User: The target is the AMP-binding protein from Escherichia coli.

Target sequence: MQHEYALDAQDVVLQKTPCSFDVSVWEFFWPLMVGARLVMAPPEAHRDPQQLQQLIAQHRITTMHFVPSMLAAFVAALDDDAAVANCAALRQVFCSGEALSCELASRYQALVTAPLHN

Starting minibinder sequence: MRRNEIVIPKENRAYVRFLEPIAKKYNVRAEVEAEDPDDIVLAFRLRDGSSDEDLKDAGMEFMRLIARGMLAEALEKLQ

Here is the predicted structure of the unmutated complex.
């Protein structure tokens, strides 16, 4: 049975949450368990959607995670064709930690083809 | 598993010195594959006599060192 997360060795995972007491050890190490590439974001990148777009394009990021409030900021920054194109490598996005509104999910899906997992 | 590849930001450059000791401990190879102004690309790779589990253990130990260092740094800011 394939894993529901669908993470495998071809994935490139962005770790953007500051490594603090709140970071789950499993989220930090899981890419290494399956042989995926782990890309650590520089400090505070999680607060800068333009920097996230550049990291996604530069490293061809396939997988990343957001809390809904940060997802909203990320989606709002997809405001032209170049911004959307920078995210073309995304294959899946995880969202957790807060309730994800249908409106935010619809806005995401209008701009990004990668499935949003809640 | 092809290799354990980790990209770290330049702010974590100080951890590069731990690649060789960890590679020796787990009998794997370690490389700095690329370095540019913002990022450093690191990899652990198989050697004769090592296994995928050795690669996983090496990568996990490296990331534990970074996580411990970042936690210590965060705790200093609370003082």
């Amino acid at each position: 049975m394939q894993h529901e997360y669908a993470l495998d060795a071809q994935d490139v995972v962005l770790q953007k949450t500051p490594c603090s007491f709140d970071v789950s050890v499993w989220e930090f190490f899981w890419p290494l368990m399956v042989g995926a590439r782990l890309v650590m974001a520089p400090p505070e990148a999680h607060r800068d959607p333009q920097q996230l777009q550049q990291l996604i394009a530069q490293h061809r990021i396939t997988t990343m995670h957001f809390v809904p409030s940060m997802l909203a900021a990320f989606v709002a920054a997809l405001d032209d064709d170049a911004a959307v194109a920078n995210c073309a490598a995304l294959r899946q996005v995880f969202c957790s930690g807060e309730a994800l509104s249908c409106e935010l999910a619809s806005r995401y899906q209008a701009l990004v083809t990668a499935p949003l997992h809640n | 598993m092809r290799r354990n590849e980790i990209v770290i930001p330049k702010e974590n450059r100080a951890y590069v010195r731990f690649l060789e000791p960890i590679a020796k401990k787990y009998n794997v190879r370690a490389e700095v594959e690329a370095e540019d102004p913002d990022d450093i690309v690191l990899a652990f790779r198989l050697r004769d006599g090592s296994s995928d589990e050795d690669l996983k253990d090496a990568g996990m130990e490296f990331m534990r060192l970074i996580a411990r260092g970042m936690l210590a740094e965060a705790l200093e800011k609370l003082q």

Advisor: Every structure and every effect on binding here is a computational prediction, not a measurement.

User: The first round makes the change V7L in the binder's first strand. What happens?

Advisor: Predicted affinity falls sharply. V7 rests against target R37 and V39, and its backbone hydrogen-bonds to that of target L38 and M40, pairing strand with strand. With leucine, the binder cannot be placed reliably. Valine's compact, beta-branched shape favors strands and may suit this pairing better. The starting design remains the template.

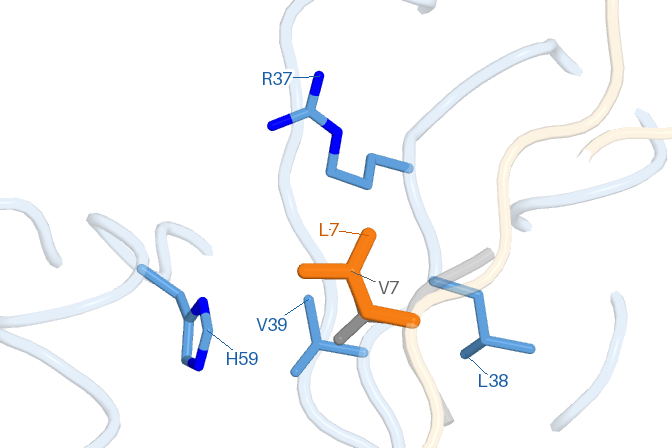
V7L near target R37, L38, V39 and H59, with the old side chain gray, the new one orange and target residues blue. Dashes in these pictures mark polar contacts in a single prediction; the description keeps to bonds found in a majority of the models.

User: What about N4Q, earlier in that strand?

Advisor: It comes out ahead in the prediction and becomes the template. Q4 keeps the contact N4 has with target L32 and adds a hydrogen bond to the backbone of target A36, probably because the extra methylene lets its amide reach. Binder I8, D39 and M60 also gain packing against target M40, H59 and L32, respectively, while binder M70 leaves target C19.

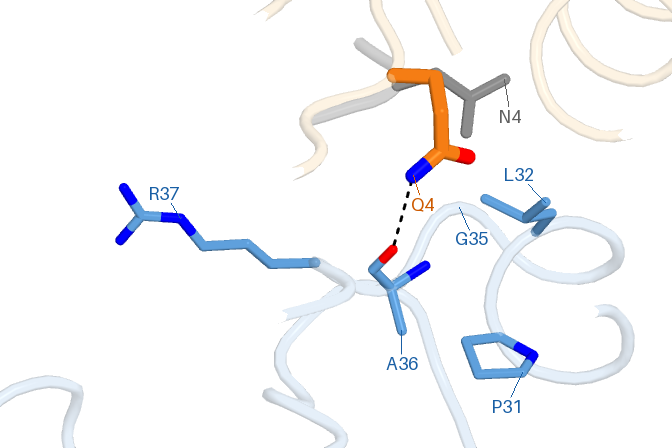
N4Q with target P31, L32, G35, A36 and R37.

User: How does V7L+M60F fare, combining strand and helix changes?

Advisor: It is far inferior by the score and is dropped. In the template, V7 pairs with the target strand and M60, in the second helix, lies against target F29 and L32. The variant has no dependable binding position. V7L has that effect alone, so this says little about M60F.

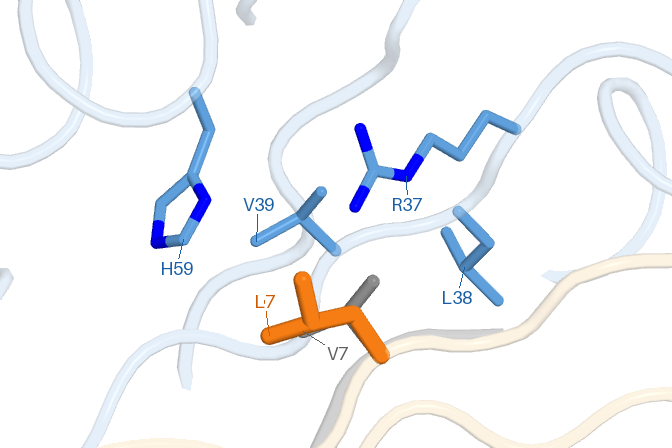
V7L beside target R37, L38, V39 and H59.

User: And M1L+M70Q, at the N-terminus and in the second helix?

Advisor: Predicted affinity is essentially unchanged, and the template stays. Binder position 1 has no lasting contact with either side chain. M70 only grazes target M40, and Q70 grazes target C19 and M40. Binder M63 loses target L32, and binder A67 loses target F28, at no evident cost. Position 70 seems peripheral enough to accept a polar residue.

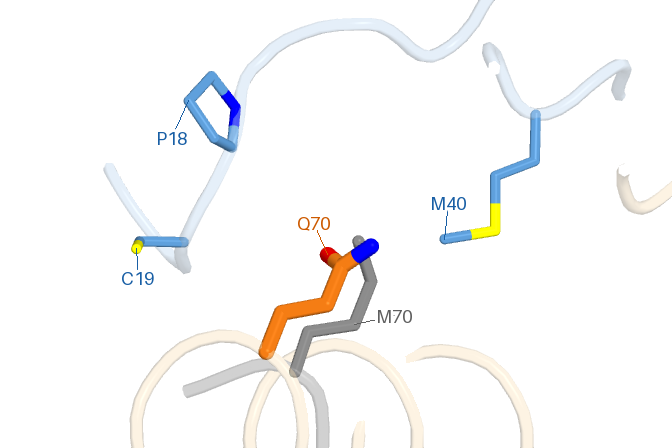
M70Q with target P18, C19 and M40.

User: What does E11Q+K56E do?

Advisor: This design is predicted to bind much more weakly and is set aside. Binder E11, in a loop, touches target P43, whereas Q11 has no steady partner. In the second helix, E56 meets target M33 just as K56 does. Binder I6 and M63 both lose target L32, while M70 picks up target P43. The lost packing or the charge reversal could be responsible, but the two changes cannot be separated.

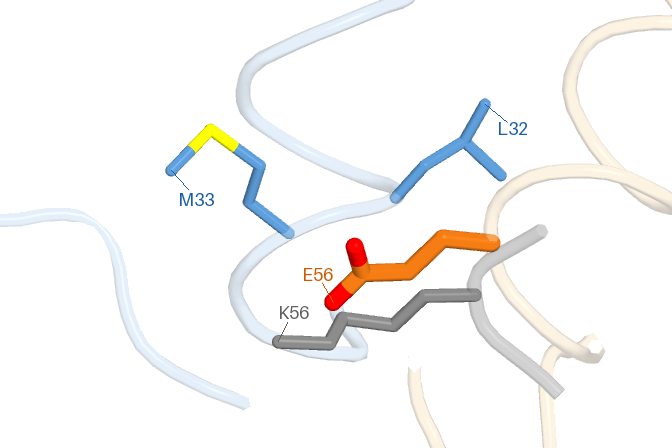
K56E beside target L32 and M33.

User: Next is D39F, in the binder's third strand.

Advisor: Predicted affinity rises, and F39 joins Q4 in the template. D39 hydrogen-bonds to target Q58 and H59 and leans on H59. Phenylalanine trades those bonds for packing across target P42, L55, Q58 and H59, and binder K56 gains a hydrogen bond to the backbone of target M33. Proline and leucine make the patch partly nonpolar, so a broad ring plausibly suits it better than a small carboxylate.

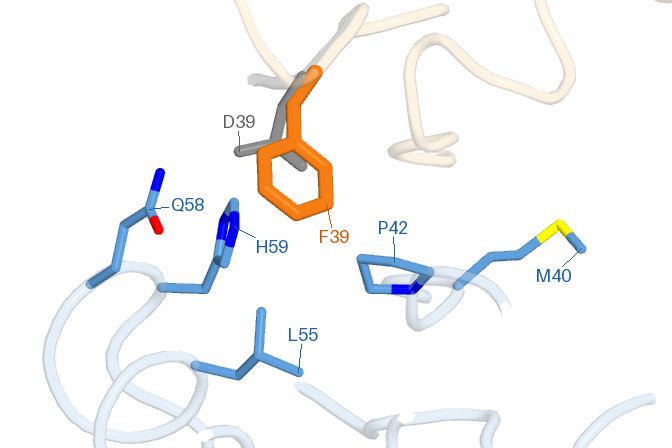
D39F among target M40, P42, L55, Q58 and H59.

User: What comes of E5D, in the first strand?

Advisor: It is about level in the prediction, so the template keeps E5. Both residues form a salt bridge with target R37 and a backbone hydrogen bond with target L38, and D5 also packs against that arginine. Either length of acidic side chain appears to serve.

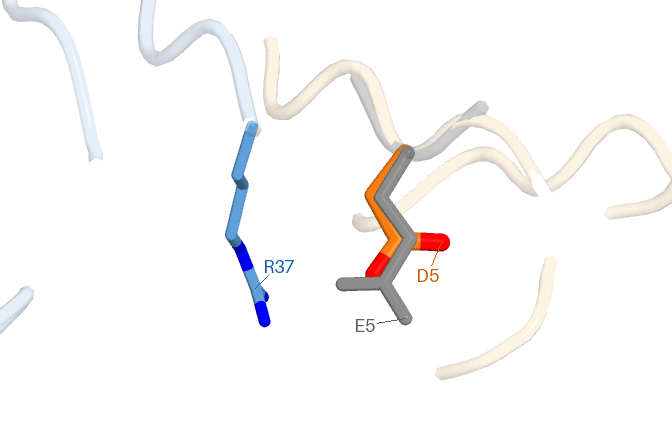
E5D next to target R37.

User: How about F39N?

Advisor: It comes out behind in the prediction, and F39 stays. Where the ring covers target P42, L55, Q58 and H59, asparagine merely brushes the last two. Binder V7 also loses its packing against target R37. Both aspartate and asparagine trail phenylalanine, which suggests that this site rewards nonpolar coverage over a short polar group.

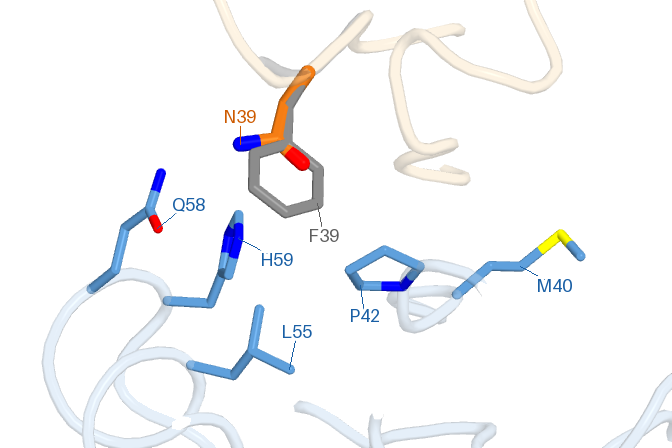
F39N with target M40, P42, L55, Q58 and H59.

User: What happens with I6R, in the first strand?

Advisor: Predicted affinity falls steeply, so I6 is retained. Isoleucine sits lightly against target L32 and L38. Arginine packs against target L32, and binder R64 gains target F29. However, the hydrogen bond from binder Q4 moves from the backbone of target A36 to that of L32, and binder K56 loses its bond to target M33. A long, charged side chain on this hydrophobic surface probably pays for shedding water and disturbs its neighbors.

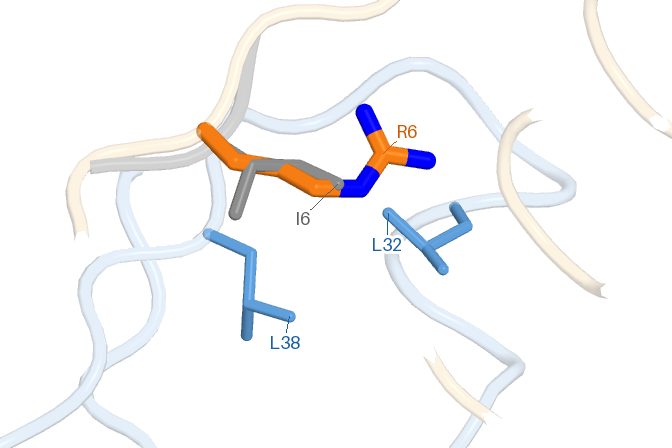
I6R beside target L32 and L38.

User: And V41L+I66V, in the third strand and second helix?

Advisor: The pair is superior by the score, and both changes enter the template. L41, like V41, only skims target R37, and V66 sits against target M40 as I66 does. Binder E5 gains packing with target R37, while binder K56 loses its hydrogen bond to target M33. These small shifts do not explain the gain, and neither change can be credited alone.

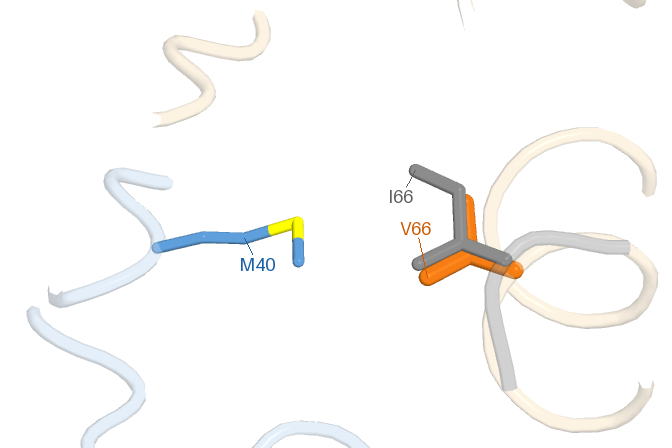
I66V next to target M40.

User: What is the result of R3P+V7N, both in the first strand?

Advisor: It lands far behind in the prediction and is discarded. Binder position 3 has no persistent contact before or after. N7 preserves valine's backbone pairing and its contact with target V39, but hydrogen-bonds to target R37 instead of packing there. Binder E5 loses its salt bridge to that arginine, F39 loses target Q58, and Q4 switches its bond from target A36 to L32. Asparagine may compete for the arginine, or proline may distort the strand.

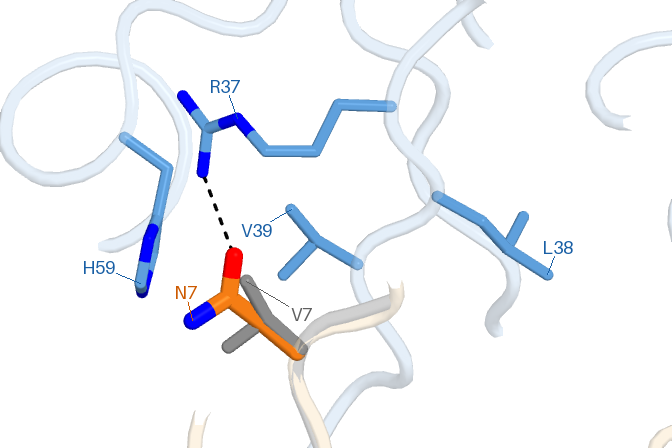
V7N with target R37, L38, V39 and H59.

User: How does I8L+P9E do, further along that strand?

Advisor: Binding is predicted to be much weaker, and the template stands. L8 keeps isoleucine's contact with target M40. P9 lies against target M40 and P42, whereas E9 touches target A41, P42 and L55, hydrogen-bonds to H59 and pairs with the M40 backbone. Binder N12 adds bonds to the target backbone too. Yet binder F39 loses target P42 and L55, and I6 loses target L32. Glutamate may be intruding on the ring's patch, although I8L could contribute.

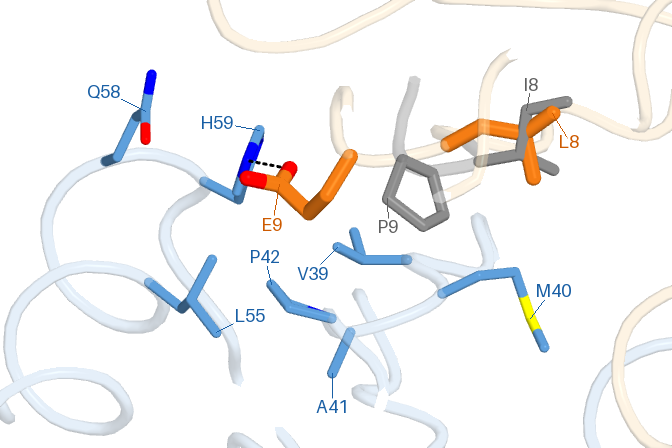
I8L+P9E with target V39, M40, A41, P42, L55, Q58 and H59.

User: What about Q4F+P9E?

Advisor: It is markedly inferior by the score, so neither change is kept. F4 retains glutamine's packing against target L32 and G35, but its ring cannot hydrogen-bond to the backbone of target A36. E9 holds target P42 without proline's contact with M40. Binder I6, E11 and F39 lose target L32, P43 and P42, respectively, though I6 gains target M40 and M70 gains target P43. Either change could account for the drop.

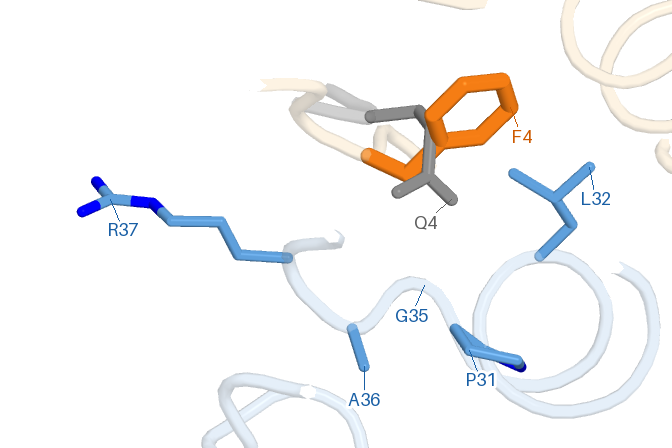
Q4F near target P31, L32, G35, A36 and R37.

User: And Q4R+P9N, at the same positions?

Advisor: Predicted affinity falls, and the template is unchanged. The binder adopts a different pose, with R4 away from target L32, G35 and A36 and only brushing target F21 and D22. N9 has no stable contact to replace proline's with target M40 and P42. Because the whole binder moves, this reveals little about either side chain's fit at the original site.

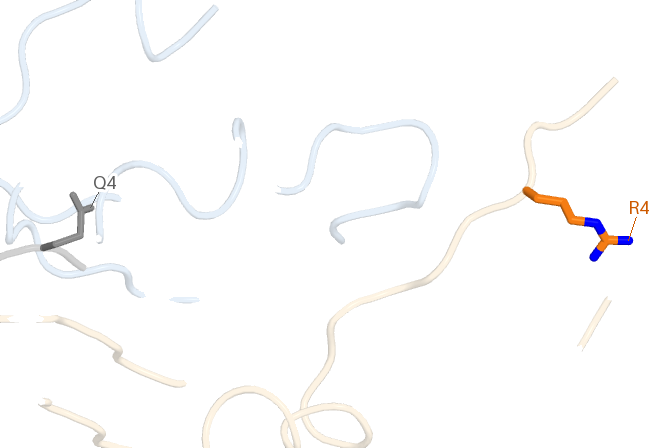
Q4R with the old binder laid onto the new pose and no target residue close enough to draw.

User: What does P9D do on its own?

Advisor: It is predicted to bind far more weakly, so P9 stays. Aspartate still meets target P42 but loses target M40. With the change isolated, the likely reading is that proline's rigid, nonpolar ring suits this methionine and proline surface better than a polar group. That also fits the rounds containing P9E or P9N.

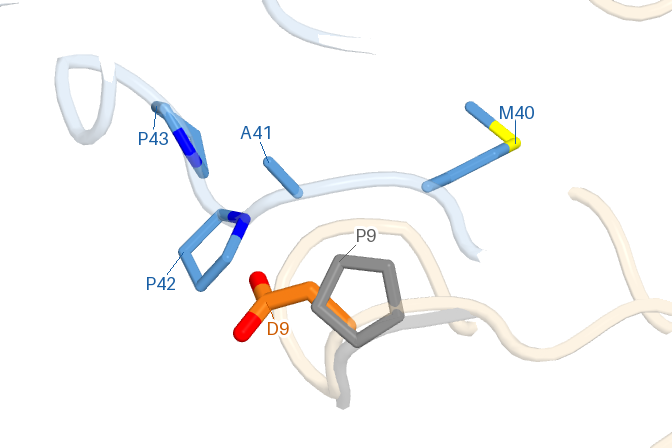
P9D beside target M40, A41, P42 and P43.

User: How does M63P fare, in the second helix?

Advisor: It comes out far behind in the prediction and is not adopted. M63 reaches target F28, L32, L38 and M40. P63 contacts target F28, F29 and L32, and binder V66 loses target M40. The cause could be the shorter reach or strain in the helix, since proline lacks the backbone NH needed for helical hydrogen bonding.

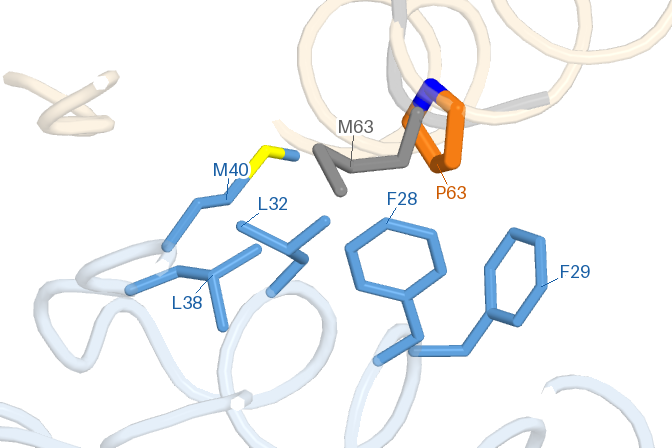
M63P among target F28, F29, L32, L38 and M40.

User: What about R64M, one residue along?

Advisor: The score is much the same, and the template keeps R64. Arginine only grazes target F29, while methionine packs against it. A nonpolar side chain is a reasonable partner for that ring, but the closer contact brings no clear predicted benefit.

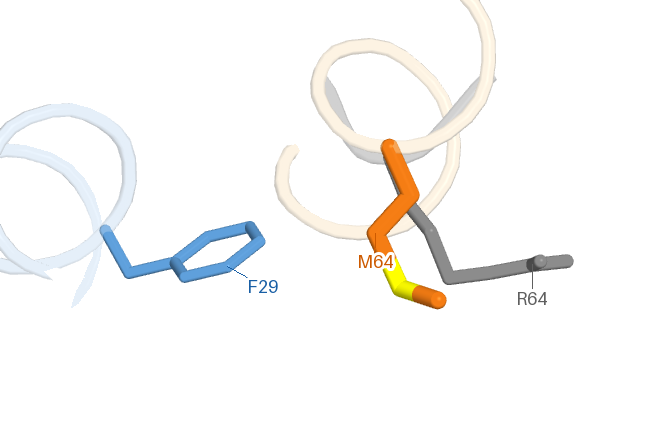
R64M next to target F29.

User: And M63A?

Advisor: Predicted affinity holds about steady, and the template stays. Alanine gives up methionine's contacts with target F28, L32, L38 and M40 and touches F29 instead. Binder I6, P9 and M60 gain target L38, A41 and M33, respectively, perhaps compensating. Since small, helix-friendly alanine is tolerated, the M63P penalty more likely reflects backbone disruption than lost bulk.

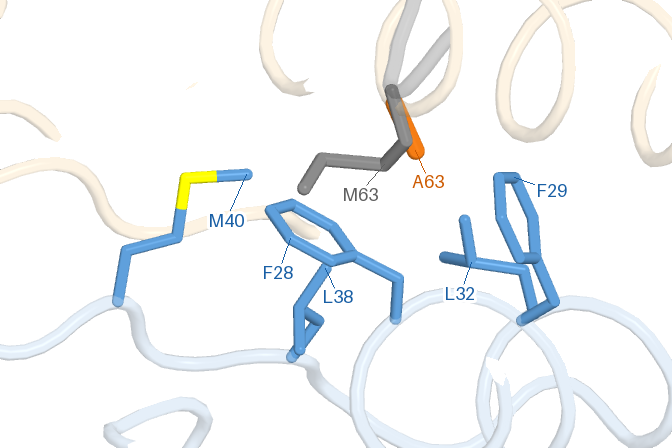
M63A with target F28, F29, L32, L38 and M40.

User: Which design is best overall, and what does this target want from a binder?

Advisor: The best carries N4Q+D39F+V41L+I66V. It is predicted to bind much more tightly than the starting design, with a confidently modelled interface.

Final sequence: MRRQEIVIPKENRAYVRFLEPIAKKYNVRAEVEAEDPDFILLAFRLRDGSSDEDLKDAGMEFMRLVARGMLAEALEKLQ

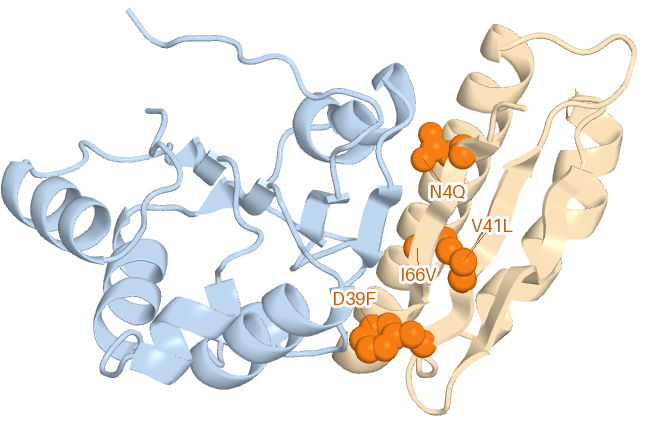
The whole final complex, with the target pale blue, the binder pale orange and side chains that differ from the start as orange spheres.

The predictions favor a binder strand that pairs with the backbone of target L38 and M40. Along it, they prefer glutamine at 4 to reach the backbone of target A36, nonpolar isoleucine at 6 by target L32, compact valine at 7, and proline at 9 against target M40 and P42. Either acidic residue at 5 can partner target R37. At binder position 39, they favor an aromatic ring spanning target P42, L55, Q58 and H59.

The second helix lays M60, M63, V66 and A67 over the hydrophobic surface around target F28, F29, L32 and M40, with V66 supported only together with binder L41. This helix appears more forgiving, accepting alanine at 63, methionine at 64 and glutamine at 70.

The predictions argue against arginine at binder position 6, leucine at 7, an acid at 9, a short polar residue at 39 and proline at 63. They also suggest that extra contacts help little when the existing strand pairing and nonpolar packing are disturbed to make them.